# Mutating a minibinder against a nuclear transport factor 2 family protein

The binder covers a surface of strands, helices and loops on its target, a nuclear transport factor 2 family protein from Betaproteobacteria. Aromatic and small nonpolar side chains lie here among charged ones, mostly arginines and aspartates.

Target sequence: MHQHDEVLAAIDAYCRGVYHGDIGLLRSVFDPRAQLFAEVRGQAYFRPLDDYLAVVAGRASPASLGQAFAMKPLHIEITGEIAFAKVHCPMFDFHYIDYLSFVRQEGQWKIVNKTFTDVPVAQDRPAPLT

The starting design is a largely helical minibinder of 84 residues: MFTEEEIEFIKELAKNAGPGLREALEKLLEKIEEEGESKEDIRDDPGFVKHFSTEQQLLIFRAFEENEAPEELQNAIDFALFEH

Computed backbone of the complex, before any changes:
Amino acid sequence: MHQHDEVLAAIDAYCRGVYHGDIGLLRSVFDPRAQLFAEVRGQAYFRPLDDYLAVVAGRASPASLGQAFAMKPLHIEITGEIAFAKVHCPMFDFHYIDYLSFVRQEGQWKIVNKTFTDVPVAQDRPAPLT
Amino acid sequence: MFTEEEIEFIKELAKNAGPGLREALEKLLEKIEEEGESKEDIRDDPGFVKHFSTEQQLLIFRAFEENEAPEELQNAIDFALFEH
Repeated sequence: MHQHDEVLAAIDAYCRGVYHGDIGLLRSVFDPRAQLFAEVRGQAYFRPLDDYLAVVAGRASPASLGQAFAMKPLHIEITGEIAFAKVHCPMFDFHYIDYLSFVRQEGQWKIVNKTFTDVPVAQDRPAPLT
Repeated sequence: MFTEEEIEFIKELAKNAGPGLREALEKLLEKIEEEGESKEDIRDDPGFVKHFSTEQQLLIFRAFEENEAPEELQNAIDFALFEH
């Protein structure tokens, strides 16, 4: 299996973990020391992984609320045993852009950082570049 | 901090709500008014979402959308309930 296919599989597991609220799946693709940083609609955000997973466990999943699955990678870079992915994660009125950083650990690609924001999408305007 | 306009919107919505939505909105008002939680407090609390069942989360989401909640109120509550 090519490294690109392995990273794609990890991204798919991440996206489906978020979409279904699947804590076991999310925990399998995140390094337990992972950190999540964001700026969303003017609000700064930080959670260590376990706090993030606690929220996901308690909130209604996108799947259970009837959202269609439309999460997809936009860009992937692999350099040796590290990788970066840019992922588009639509979630109701939020159009999240995730930057995921990976390290290959014991033959598996693990997310060590998730940095994200949402991009407001107007019907007749392009997404913001910042 | 939640503004008086935002708090009054929640109160008016609860006044006209059926029992399930009313209970959910009253829990939200308790966090905001009686416990004094700001938008930042709610955002930073990973346990906030657990005060609401998934059905209550859906009811709040739909009600805020259908009744055109003030933008900053809707952003704060939607982000807190449906964290990415």

All structures and binding effects described here are computed, and it would take experiments to confirm them. Each variant carries mutations in the binder and is compared with the parent, the best design up to that point.

1. Is the variant with arginine in place of Phe61 predicted to bind better than the parent? Yes, it is the better binder in the model. In helix 5, Phe61 rests against target Phe92, whereas Arg61 forms a salt bridge with target Asp93. This charge pairing probably outweighs two side effects: binder Glu65 now lies near the like-charged Asp93, and binder Phe79 loses touch with target Phe94. The variant becomes the parent.

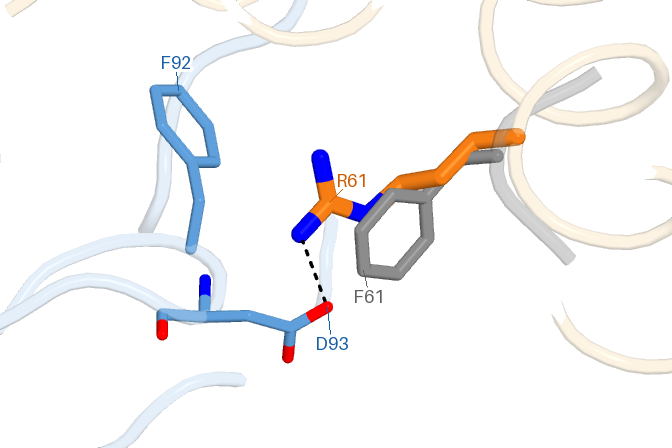
Arginine in place of Phe61 beside target Phe92 and Asp93, with the old side chain gray, the new one orange and target residues blue. These views use one predicted model apiece and draw its polar contacts as dashes; a bond that most other predictions lack is treated as absent in the text.

2. Are arginine in place of Glu65, lysine in place of Leu81 and arginine in place of Glu83 together an upgrade? No, they are a large predicted downgrade. In the parent, Glu65 lies near target Asp93, Leu81 in helix 6 grazes target Arg59, and Glu83 in the tail forms a salt bridge with target Arg47. The variant cannot be placed reliably on the target. Added positive charge near the target's arginines may be responsible, but no mutation can be singled out.

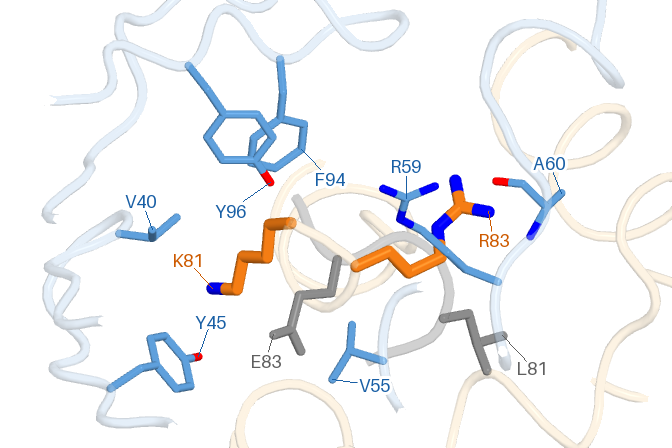
Arginine in place of Glu83 and lysine in place of Leu81, with target Tyr45, Val55 and Arg59.

3. Does methionine in place of Phe82 make a better or a worse binder? A worse one, by prediction. Phe82, in the tail, lies against target Phe92. Met82 instead meets target Val40, Tyr45, Tyr96 and Phe116, and its backbone hydrogen-bonds to Tyr96. Meanwhile binder Arg43, Pro46 and Val49 lose contacts with target Arg47, Asp51 and Arg59, respectively. Despite new contacts from helix 5, the rearrangement seems to cost more than it returns.

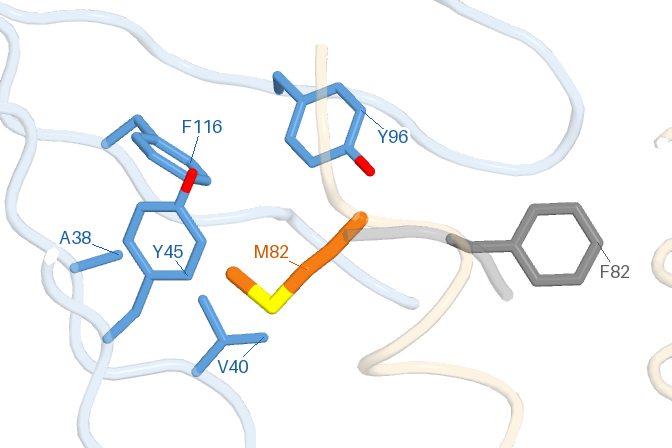
Methionine in place of Phe82, with the old binder laid onto the new pose, among target Val40, Tyr45, Tyr96 and Phe116.

4. Imagine the parent with serine in place of Thr54, alanine in place of Leu58 and isoleucine in place of Leu81. How would its affinity compare? Its predicted affinity is far lower. In the parent, these residues touch target Ala60, Leu65 and, lightly, Arg59, respectively. Shortening the two helix 5 side chains may remove useful nonpolar contact, but no dependable complex emerges to show which mutation matters.

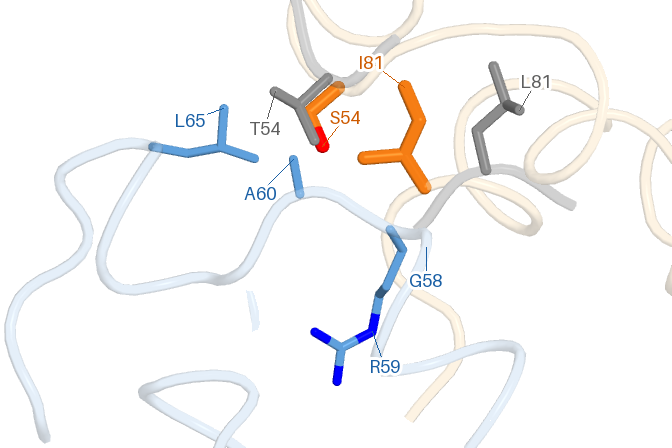
Serine in place of Thr54 and isoleucine in place of Leu81, with target Arg59, Ala60 and Leu65.

5. Is a variant with glutamine in place of Arg43, isoleucine in place of Phe79 and lysine in place of Phe82 a better binder? No, it is predicted to be far poorer. Binder Arg43, in helix 3, hydrogen-bonds to the backbone of target Ala44 and, through its own backbone, to target Arg47. Phe79 in helix 6 covers target Val40 and Tyr45, and Phe82 meets target Phe92. Losing the aromatic rings is a plausible cause, though the mutations come together and the variant's placement is uncertain.

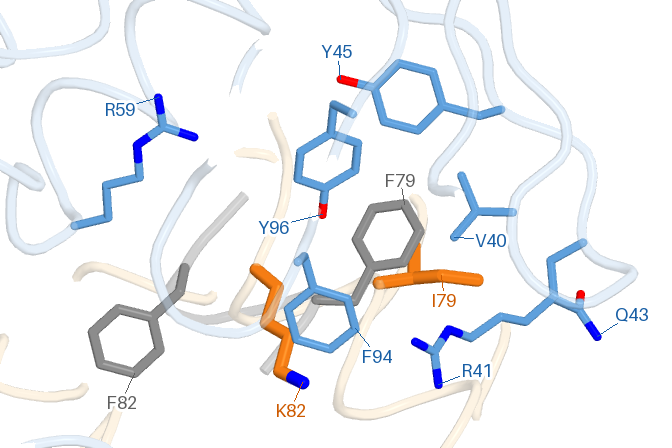
Lysine in place of Phe82 and isoleucine in place of Phe79, with target Val40, Tyr45 and Phe94.

6. Is histidine in place of Val49 an upgrade? No, it is a predicted downgrade. Val49, in helix 4, fits against target Gly58 and Arg59. A larger, more polar ring may not suit so close an approach, although the model offers no trustworthy position for this variant.

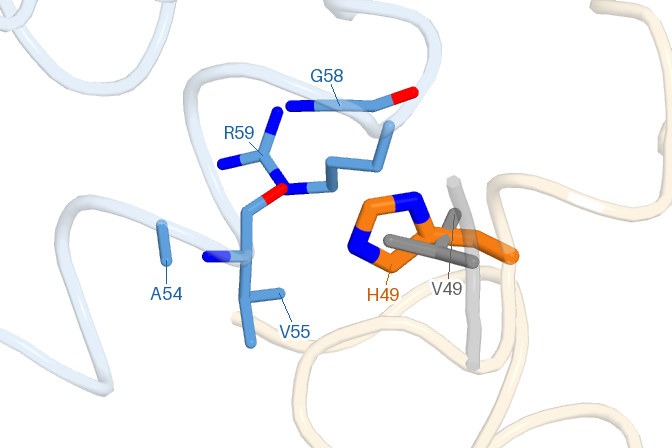
Histidine in place of Val49, near target Val55, Gly58 and Arg59.

7. Does serine in place of Lys50 make a better or a worse binder? A far better one, by prediction. Lys50, in helix 4, leans on target Gly58, while Ser50 only brushes target Ala54 and Gly58. Elsewhere the backbone of binder Asp44 gains a hydrogen bond to target Arg47, binder Phe79 reaches target Gln43, and binder Asn75 leaves target Arg41. Removing a long, positive side chain may let the binder settle better on this arginine-bearing surface. This variant is the new parent.

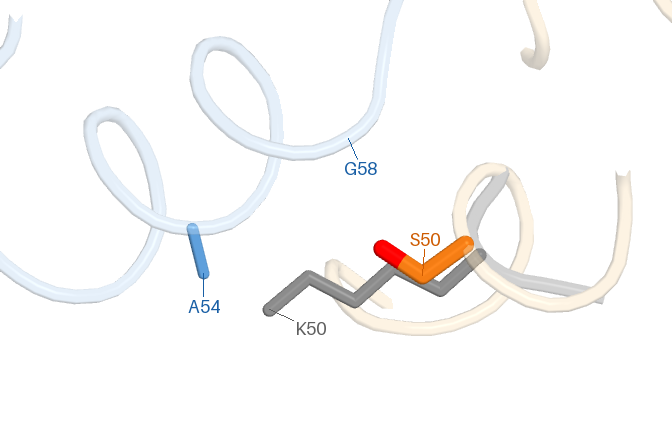
Serine in place of Lys50, beside target Ala54 and Gly58.

8. Suppose the only change is phenylalanine in place of Glu83. How would affinity compare? It is computed to be far lower. Besides its salt bridge to target Arg47, Glu83 hydrogen-bonds to target Tyr45 and lies against target Val55. Phe83 keeps only the hydrogen bond from its backbone to target Arg59, and binder Asp44 loses its bond to Arg47. A nonpolar ring apparently cannot stand in for the carboxylate.

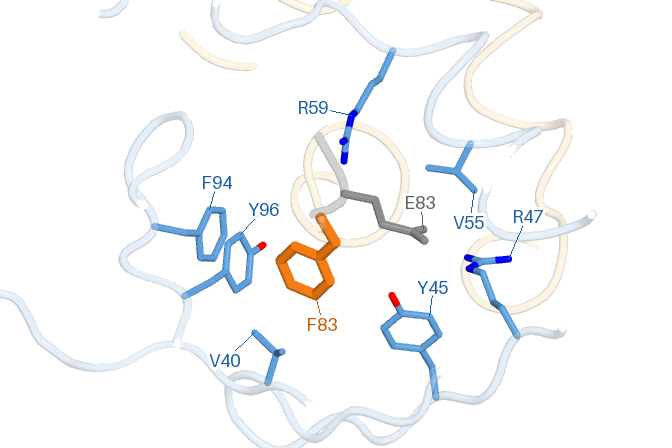
Phenylalanine in place of Glu83, with target Tyr45, Arg47, Val55 and Arg59.

9. Is the variant with arginine in place of Lys27 a better binder than the parent? No, the two are predicted to be on par. Neither side chain at this helix 2 position makes lasting contact with the target, and the charge is unchanged. The parent keeps its lysine.

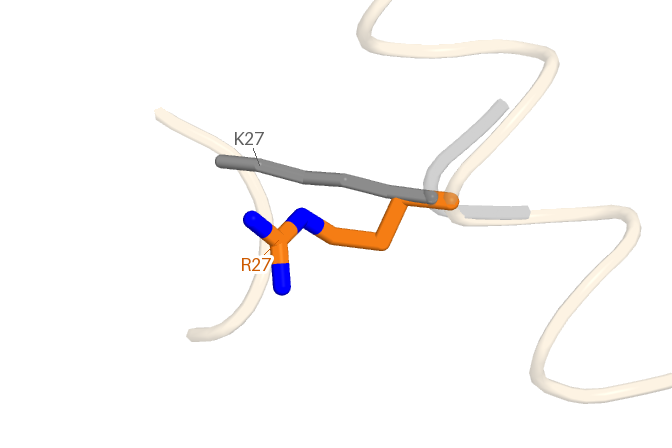
Arginine in place of Lys27, with no target residue close enough to draw.

10. Is glycine in place of Glu83 an upgrade? No, the model makes it a downgrade. Glycine retains the backbone bond to target Arg59 but has no side chain to offer target Tyr45, Arg47 or Val55, and binder Asp44, Val49 and Phe79 also lose contacts. New contacts of binder Asn75 with target Arg41 and binder His84 with target Val18 apparently fail to compensate.

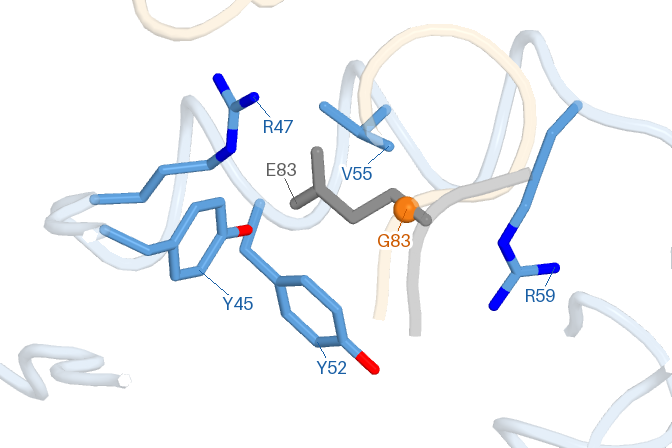
Glycine in place of Glu83, with target Tyr45, Arg47, Val55 and Arg59.

11. Do arginine in place of Lys27, arginine in place of Gln74 and aspartate in place of Asn75 make a better or a worse binder? A better one, by prediction. Position 27 in helix 2 and positions 74 and 75 in helix 6 make no stable target contact before or after. Binder Asp78 eases away from target Phe94, and binder Phe79 from target Gln43. The contacts do not explain the gain, and no single mutation can take the credit. All three pass into the new parent.

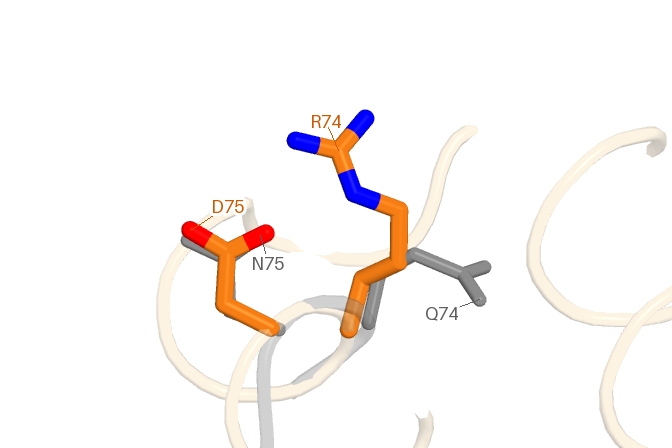
Aspartate in place of Asn75 and arginine in place of Gln74, with no target residue close enough to draw.

12. Imagine this new parent with glycine in place of Glu83. How would its affinity compare? Its expected affinity is far lower. The side-chain contacts with target Tyr45, Arg47 and Val55 vanish again. Hydrogen bonds from binder Asp44, Arg61 and His84 to target Arg47, Phe92 and Tyr52, respectively, go too, suggesting that the glutamate steadies the wider interface. Gains such as a salt bridge from binder Asp75 to target Arg41 do not rescue it.

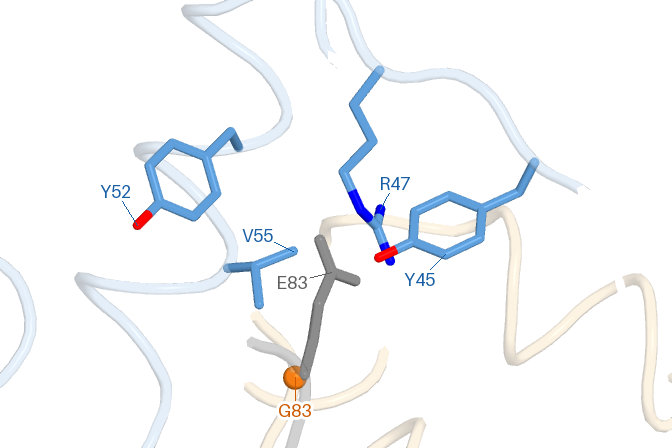
Glycine in place of Glu83, with target Tyr45, Arg47, Tyr52 and Val55.

13. Is the variant with aspartate in place of Thr54 a better binder than the parent? No, it is predicted to be poorer. Both side chains sit against target Ala60, and binder Phe79 regains contact with target Gln43, so the contacts give no clear reason. One possibility is the cost of partly shielding a charge from water beside a nonpolar residue.

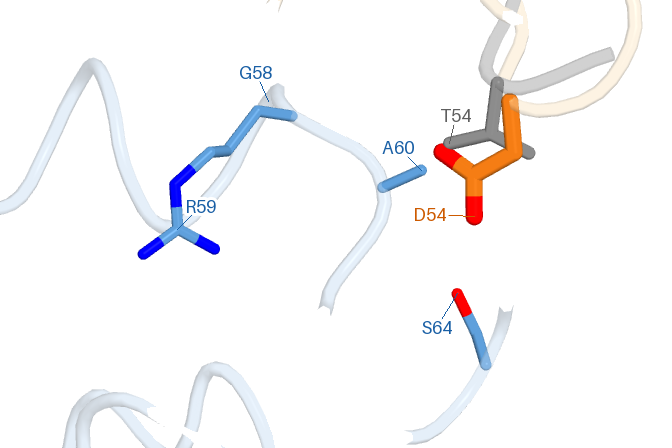
Aspartate in place of Thr54, near target Gly58, Arg59, Ala60 and Ser64.

14. Is glutamine in place of Glu83 an upgrade? No, it is a large predicted downgrade. Glutamine, similar in size but neutral, still hydrogen-bonds to target Arg47 and touches target Val55. However, the salt bridge and the contact with target Tyr45 disappear, and binder His84 loses its backbone bond to target Tyr52 while gaining a bond to target Lys114. So close a substitution suggests that the charge itself matters.

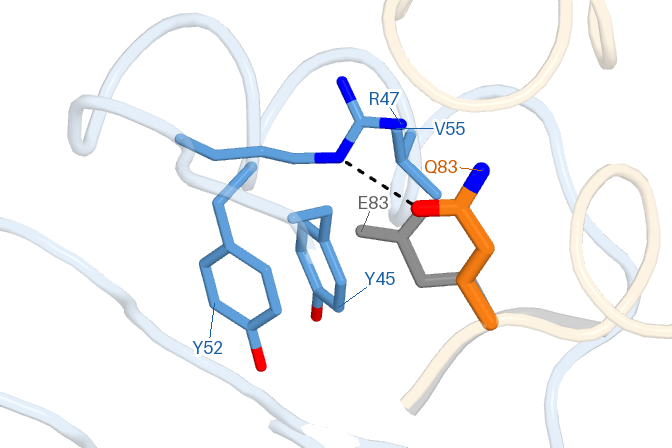
Glutamine in place of Glu83, with target Tyr45, Arg47, Tyr52 and Val55.

15. Does phenylalanine in place of Asp78 make a better or a worse binder? A far worse one in the model. Either side chain at this helix 6 position only skims target Phe94. Binder Arg61, however, loses its salt bridge to target Asp93 and its hydrogen bond to the backbone of target Phe92. Target Arg41 pairs with binder Asp75 but also lies near the like-charged binder Arg74. The harm therefore seems indirect.

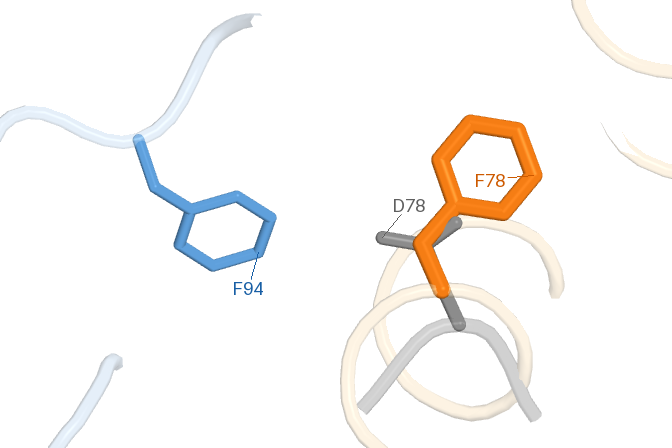
Phenylalanine in place of Asp78, beside target Phe94.

16. Picture the parent with aspartate in place of Thr54, methionine in place of Asp78 and glycine in place of Glu83. How would its affinity compare? It is computed to be far lower. Asp54 still meets target Ala60 and Met78 settles against target Phe94, but Gly83 keeps only its backbone bond to target Arg59. Binder Asp44, Arg61 and His84 lose the same hydrogen bonds as in variant 12. The mutations at 54 and 83 each hurt alone, while the methionine's share is unknown.

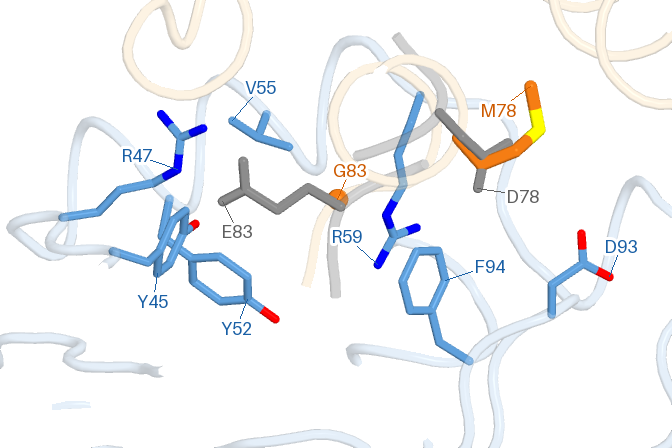
Glycine in place of Glu83 and methionine in place of Asp78, with target Tyr45, Arg47, Arg59 and Phe94.

The best design overall is variant 11, which carries Arg27, Ser50, Arg61, Arg74 and Asp75. It is predicted to bind far better than the starting design, and its interface is modelled with confidence.

Final sequence: MFTEEEIEFIKELAKNAGPGLREALERLLEKIEEEGESKEDIRDDPGFVSHFSTEQQLLIRRAFEENEAPEELRDAIDFALFEH

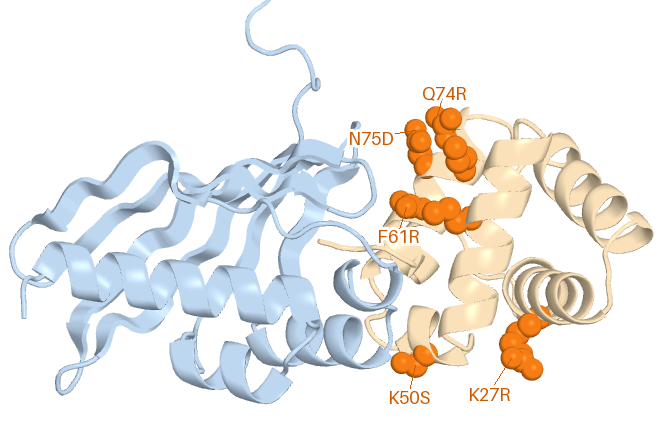
The final complex, with the target pale blue, the binder pale orange and the side chains that differ from the start as orange spheres.

Against this target, the predictions most clearly favor glutamate at binder position 83, where it engages target Arg47 and Tyr45. Every replacement tried fares worse, even glutamine. They also favor arginine at 61, facing target Asp93 and the backbone of target Phe92, and compact side chains near target Gly58: valine at 49 and serine at 50.

Nonpolar contact comes from binder Phe79 on target Val40 and Tyr45, binder Phe82 on target Leu65 and Phe92, binder Thr54 on target Ala60, and binder Leu58 on target Leu65. The predictions favor keeping these, although 58 and 79 are changed only alongside other positions. Binder Gln57 hydrogen-bonds to the backbone of target Gly58 and Ala60, and binder His84 nestles among target Tyr96, Asp98, Lys114 and Phe116. Both look important, but no mutation tests them.

The predictions argue against histidine at 49, aspartate at 54, phenylalanine at 78 and methionine at 82, even where new contacts appear, and most consistently against giving up the negative charge at 83.